A binder for this site on the pyridoxal phosphate homeostasis protein from Erysipelotrichaceae faced a mixed surface. Helices and loops placed greasy leucine, methionine and proline side chains among glutamines and charged residues, and any polar group covered there would lose some of its contact with water.

Target sequence: MSNYSKIRQDLTNQKLIVVSKKRSIEQIQQYYLMGERCFGENRAEELIDKAKQLPQDIEWHFIGHLQRNKVKMILPYVSYIQSVESIELVKIIDKEAQKLDKVIPILIQFNFAQEDTKSGIDKEEAITFINQCLTYPNVKVQGIMCMGPHTENTEEILAVFKEAQTYFNMLQEKFGHDMIKECSMGMSDDYLIACQCGSTMVRIGSKLFE

Starting minibinder, 66 residues: MKEKEIEEVEVEFEGKTLKFEYDKNYNGPSVAYLDKDKIKAFLYPDGKVKIYSVKDFEVELIKVID

This is the structural model for those sequences.
Amino acid sequence: MSNYSKIRQDLTNQKLIVVSKKRSIEQIQQYYLMGERCFGENRAEELIDKAKQLPQDIEWHFIGHLQRNKVKMILPYVSYIQSVESIELVKIIDKEAQKLDKVIPILIQFNFAQEDTKSGIDKEEAITFINQCLTYPNVKVQGIMCMGPHTENTEEILAVFKEAQTYFNMLQEKFGHDMIKECSMGMSDDYLIACQCGSTMVRIGSKLFE
Amino acid sequence: MKEKEIEEVEVEFEGKTLKFEYDKNYNGPSVAYLDKDKIKAFLYPDGKVKIYSVKDFEVELIKVID
């Protein structure tokens, strides 16, 4: 059984985001041909180059750090930005999306792992941050994203993802399940635990390509 | 953002017709299907067609039409 077939067997209710950074057009096409439509990229130019060479019905997710000066170039190609962590970025996305007459779905990135240099906003700022996002008509908050801790300790991984689940559920109660519907967490080494904790999207790269 | 300009392209393959919907304002490939998605094909802007057999978790290029 290939890694792909096992991962698909493991994912009963979660969306798979195929993390395609550093992968060739041909490698992505293999997964597209097998039925995958959601691909994640970390770099703007790489996303654009791939989007121009692949079918239009791919949903491109930007999952890496998005520099403010790269927003304009990716918005014609991106379907989703999962890595939003500042209101300054939201302002720029809103402005550029308005020019394209688009509404851009976003996820708010949180730092639940409490690693000192990790991206993401603090959980205590969640309600204020989302309320600010709601004032921007060309941005649509649909949930949260987080990364697991850099550890093999399953108890530590579980604790981080359980906290993320708690905050996701609270935000759903506060803002509505119709708005807050995505919890993006879980990667190659921790997606099974993330799924146990209510993940709705997993972001898997290495296990799918070697 | 440009509006879609959809054009239909038909390509014959083993006595069956692959039907592509091509957006003239998009420079990427379009996709067509046969045999309940067991046959999938790309049509590229330069007119090249690549046809694949898809079986479970295996993909095989079976024809290129230039």

The structures and all effects on binding were computational predictions, and none was measured by experiment. Each mutant was built on the best binder so far, called the baseline, and compared with it.

G28F with E58A ranked far worse. Binder loop residue Gly28 had grazed target Lys52 and Leu54, whereas Phe28 leaned on target Gln56, and binder Tyr26 lost both that contact and its hydrogen bonds to the target backbone. Position 58 stayed marginal to target Met34. The new ring may have displaced Tyr26, though neither replacement was tested alone.

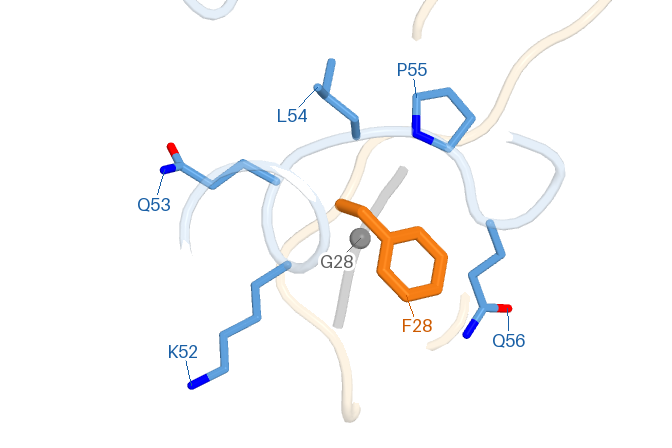
G28F beside target Lys52, Leu54 and Gln56, with the old side chain gray, the new one orange and target residues blue. Here and below, any dashes link polar atoms that lie close in one sampled model; a bond that most other predictions lack is treated as absent in the text.

G28W with K40M sent computed binding sharply down. Binder Lys40, on strand 4, had rested against target Leu33 and hydrogen-bonded to its backbone, but the mutant could not be placed reliably. Methionine cannot donate that bond, and tryptophan may have crowded the glycine's loop, so either could have contributed.

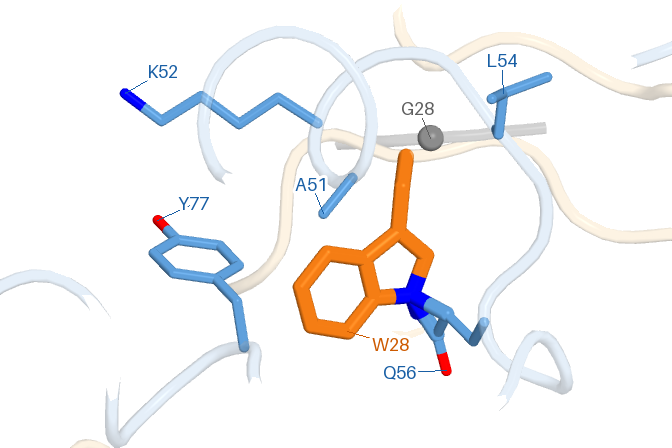
G28W with target Ala51, Lys52, Leu54, Gln56 and Tyr77.

P29N was predicted to destabilize the complex severely. The binder's loop proline had nestled against target Gln53, Leu54 and Pro55. Asparagine instead hydrogen-bonded to target Gln29, while binder Val31 lost target Pro55. A polar bond apparently could not replace the ring's fit and rigidity.

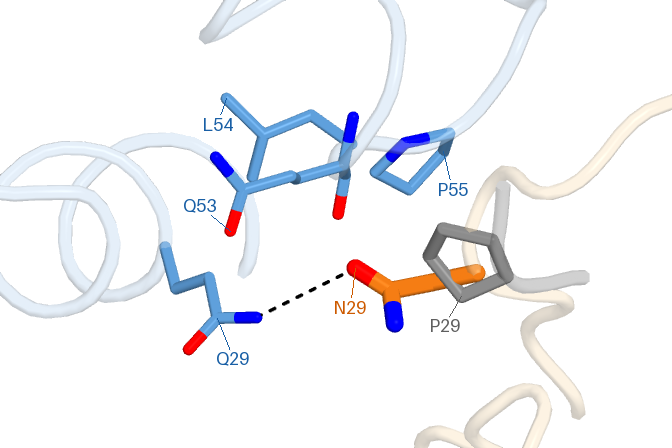
P29N with target Gln29, Gln53, Leu54 and Pro55.

Combining Y26E and V59A lowered computed binding greatly. Binder Glu26 still met target Gln56 but lacked tyrosine's bonds to the backbone of target Ala51 and Leu54. On strand 6, binder Val59 had covered target Gln30, Leu33 and Met34, of which alanine reached only Leu33. New contacts elsewhere evidently did not compensate.

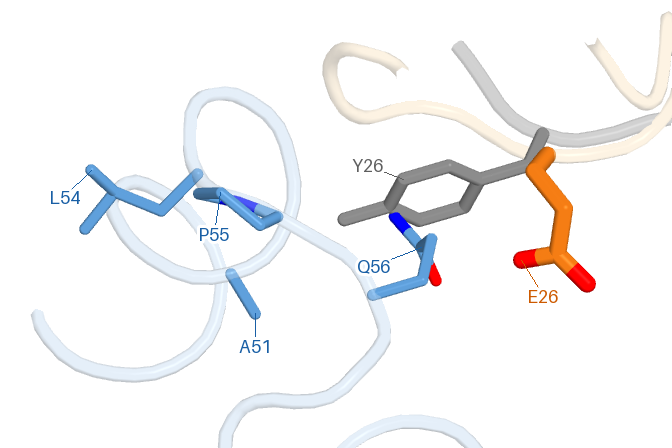
Y26E with target Ala51, Leu54, Pro55 and Gln56.

L18F with F42L ranked better and became the baseline. Binder position 18, on strand 2, had no lasting target contact either way. On strand 4, Leu42 kept the phenylalanine's contacts with target Gln29 and Leu33 but gave up Tyr32 and Pro55. The contacts did not explain the gain, and this pair alone could not show which replacement mattered.

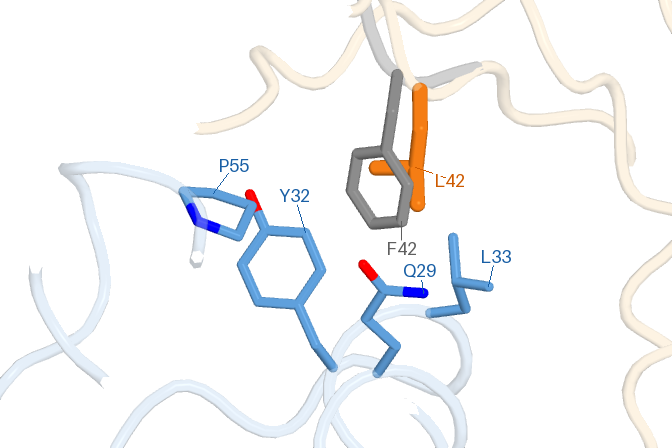
F42L with target Gln29, Tyr32, Leu33 and Pro55.

With N27P, computed binding went up, and the replacement was kept. Binder Asn27 had only brushed target Lys52, whereas proline settled against it. Proline also restricts the backbone, so it may have held this loop in a shape suited to the target.

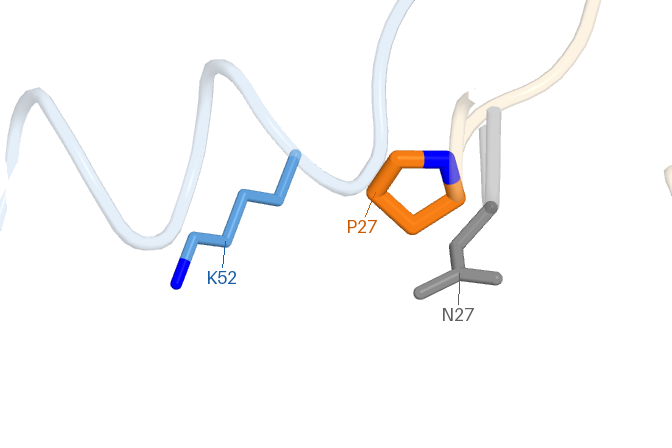
N27P beside target Lys52.

The L42V mutant ranked far worse. Binder Leu42 had pressed against target Gln29 and Leu33, which valine scarcely reached, and binder Tyr26 lost its packing against target Leu54. Valine branches close to the backbone and was probably too short to span the gap.

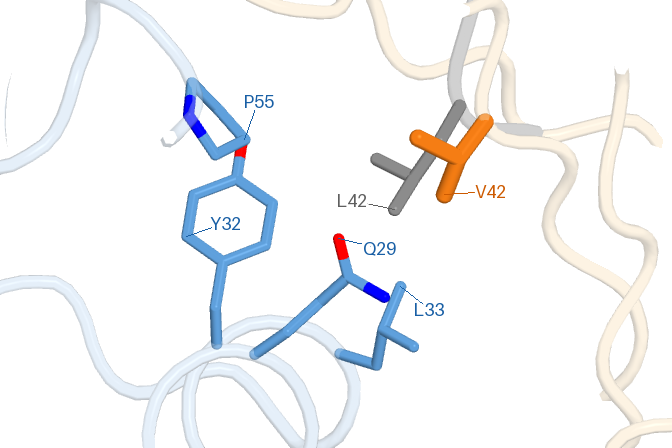
L42V with target Gln29, Tyr32, Leu33 and Pro55.

E21K left computed binding essentially unchanged and was not kept. Neither side chain at this strand 2 position of the binder engaged the target consistently, which probably explains why even a charge reversal mattered little.

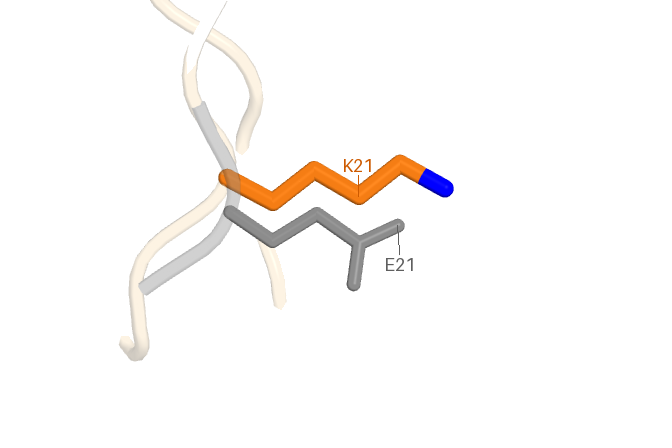
E21K, with no target residue near enough to draw.

V31F with I51V ranked about level, so the baseline stood. On binder strand 3, Phe31 lay against target Tyr32 as valine had, while position 51 on strand 5 stayed out of the interface. The larger ring found no new partner, and binder Tyr33 lost its hydrogen bond to target Arg37, although binder Lys40 also no longer sat close to that like charge.

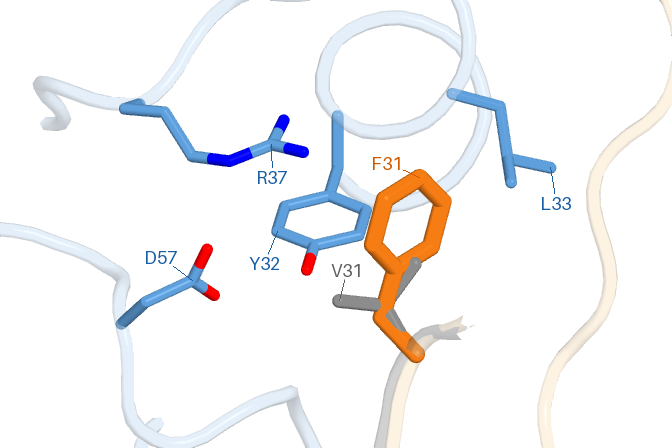
V31F with target Tyr32, Leu33, Arg37 and Asp57.

Together, Y26H and P29V were predicted to destabilize the complex strongly. Binder His26 traded tyrosine's bonds to target Ala51 and Leu54, along with its packing, for a backbone hydrogen bond to Gln56. Binder Val29 kept target Leu54 and Pro55 and gained a backbone bond with Gln56, but lost Gln53. Binder Pro27 and Gly28 also let go of target Lys52, suggesting that the whole loop had shifted.

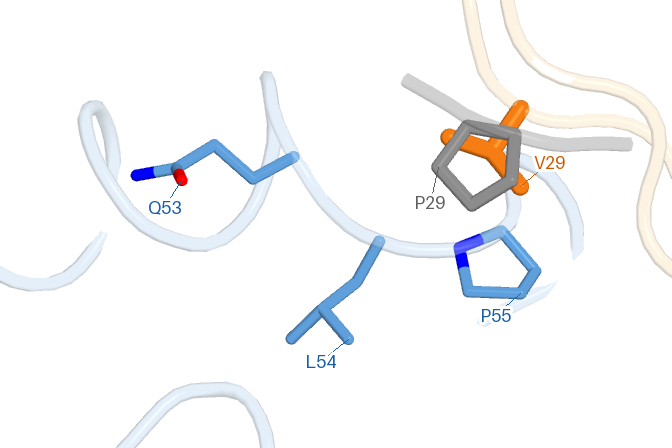
P29V with target Gln53, Leu54 and Pro55.

The reversion L42F ranked worse. Binder Phe42 regained target Tyr32 and Pro55 in addition to Gln29 and Leu33, so touching more of the target was not enough. Because binder Phe18 remained, this mutant isolated a preference for leucine at position 42. Perhaps the flexible aliphatic chain fitted more comfortably than the rigid ring while reaching farther than valine.

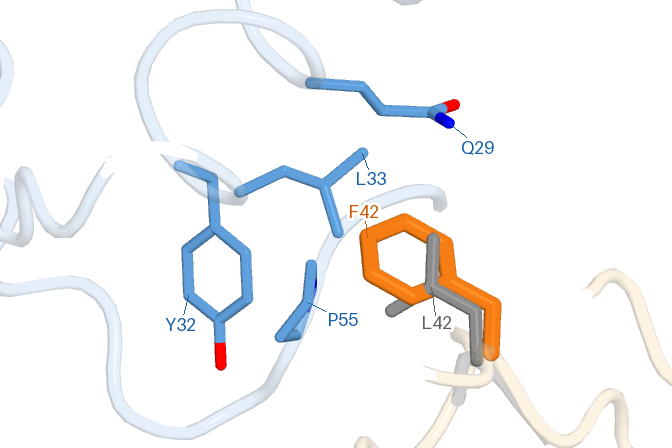
L42F with target Gln29, Tyr32, Leu33 and Pro55.

After F57L, computed binding held steady, and the baseline kept phenylalanine. Leucine in this binder loop preserved the contacts with target Tyr4 and Ser5, although binder Val59 lost target Met34. An aromatic ring therefore seemed unnecessary here.

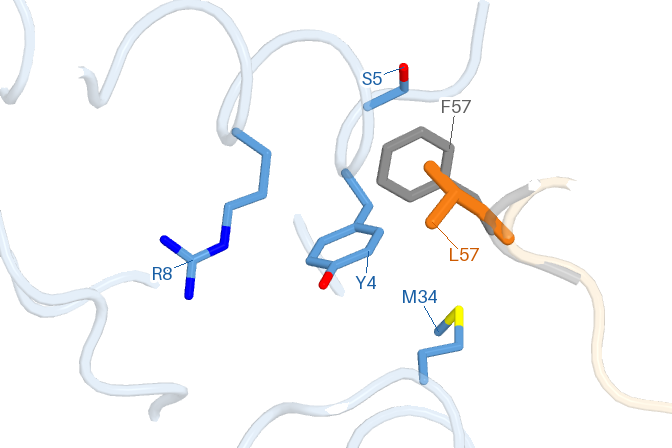
F57L with target Tyr4, Ser5, Arg8 and Met34.

P27D with F57G drove computed binding far down. Binder Asp27 only skimmed target Lys52, despite their opposite charges, and Gly57 abandoned target Tyr4 and Ser5 for a faint touch on Met34. Both replacements removed packing and probably loosened their loops, so the cost could not be assigned to just one.

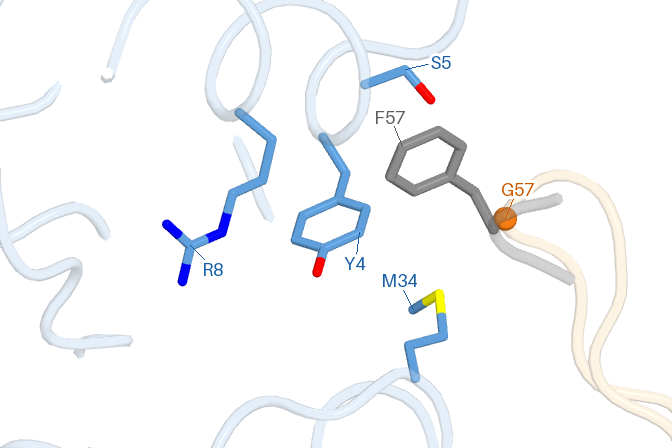
F57G with target Tyr4, Ser5, Arg8 and Met34.

The mutant carrying Y26I and V59N ranked far worse. No trustworthy binding arrangement emerged, leaving only chemistry as a guide. Isoleucine lacks the hydroxyl that binder Tyr26 had offered the target backbone, and asparagine is polar where binder Val59 had faced target Leu33 and Met34.

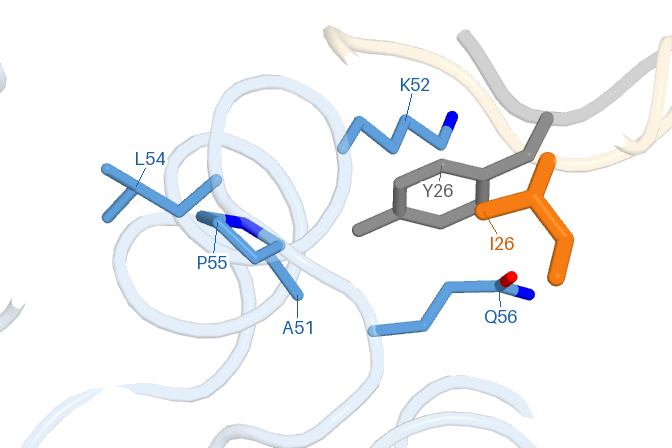
Y26I laid onto the earlier design's pose, with target Ala51, Lys52, Leu54, Pro55 and Gln56.

Y22V with V31F was predicted to stabilize the complex, and both were carried forward. Binder position 22, on strand 2, made no persistent target contact before or after, and position 31 still met target Tyr32. The bond from binder Tyr33 to target Arg37 vanished again, but now binder Met1 reached target Leu100 and binder Asp23 hydrogen-bonded to target Gln56. Since V31F had been neutral alongside I51V, Val22 may have helped indirectly by repositioning its neighbors, alone or together with Phe31.

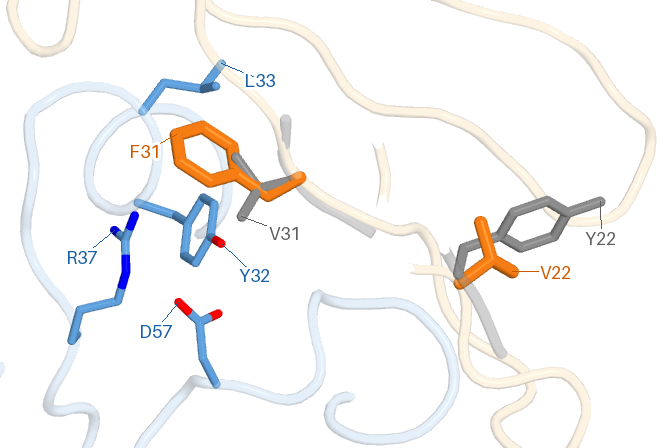
V31F and Y22V with target Tyr32, Leu33, Arg37 and Asp57.

Computed binding went down with K40F. Binder Lys40 had supplied both packing and a hydrogen bond to the backbone of target Leu33, whereas phenylalanine hardly met that residue. Binder Met1 also lost target Leu100. Lysine's flexible stalk and donor tip likely suited this helix end better than a nonpolar ring.

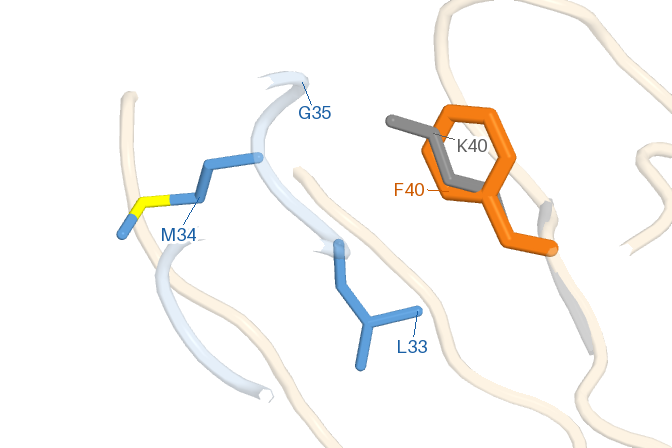
K40F with target Leu33, Met34 and Gly35.

The best design carried L18F, Y22V, N27P, V31F and F42L. It ranked far better than the start, and its interface was predicted with confidence.

Final sequence: MKEKEIEEVEVEFEGKTFKFEVDKNYPGPSFAYLDKDKIKALLYPDGKVKIYSVKDFEVELIKVID

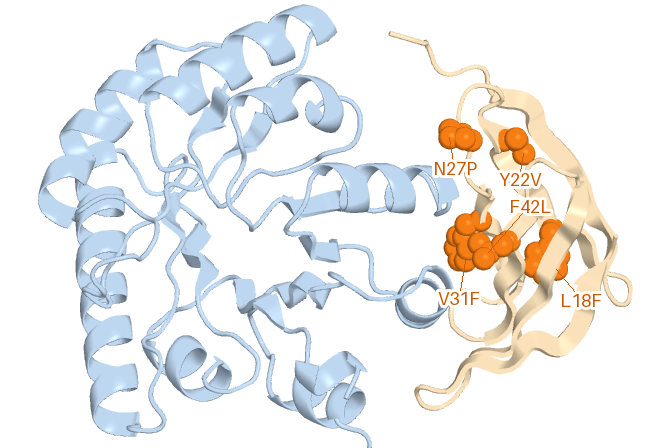
The whole final complex, with the target pale blue, the binder pale orange and side chains that differ from the start as orange spheres.

Along the target stretch from Ala51 to Gln56, the predictions favored a binder loop with Tyr26 bonding to the backbone, prolines packing at 27 and 29, and a small Gly28 between them. Around target Gln29, Leu33 and Met34, they favored a binder sheet offering a medium aliphatic side chain at 42 and a long hydrogen-bond donor at 40, supported by nonpolar Val54 and Val59 and by hydrogen bonds from Tyr44 and Tyr52. Binder position 31 accepted valine or phenylalanine against target Tyr32, and position 57 accepted leucine or phenylalanine against target Tyr4.

The clearest things to avoid in the binder, each tested alone, were asparagine at 29, valine or phenylalanine at 42, and phenylalanine at 40. Paired replacements also argued, less directly, against bulk at 28, losing Tyr26, aspartate at 27, glycine at 57, and a smaller or polar residue at 59.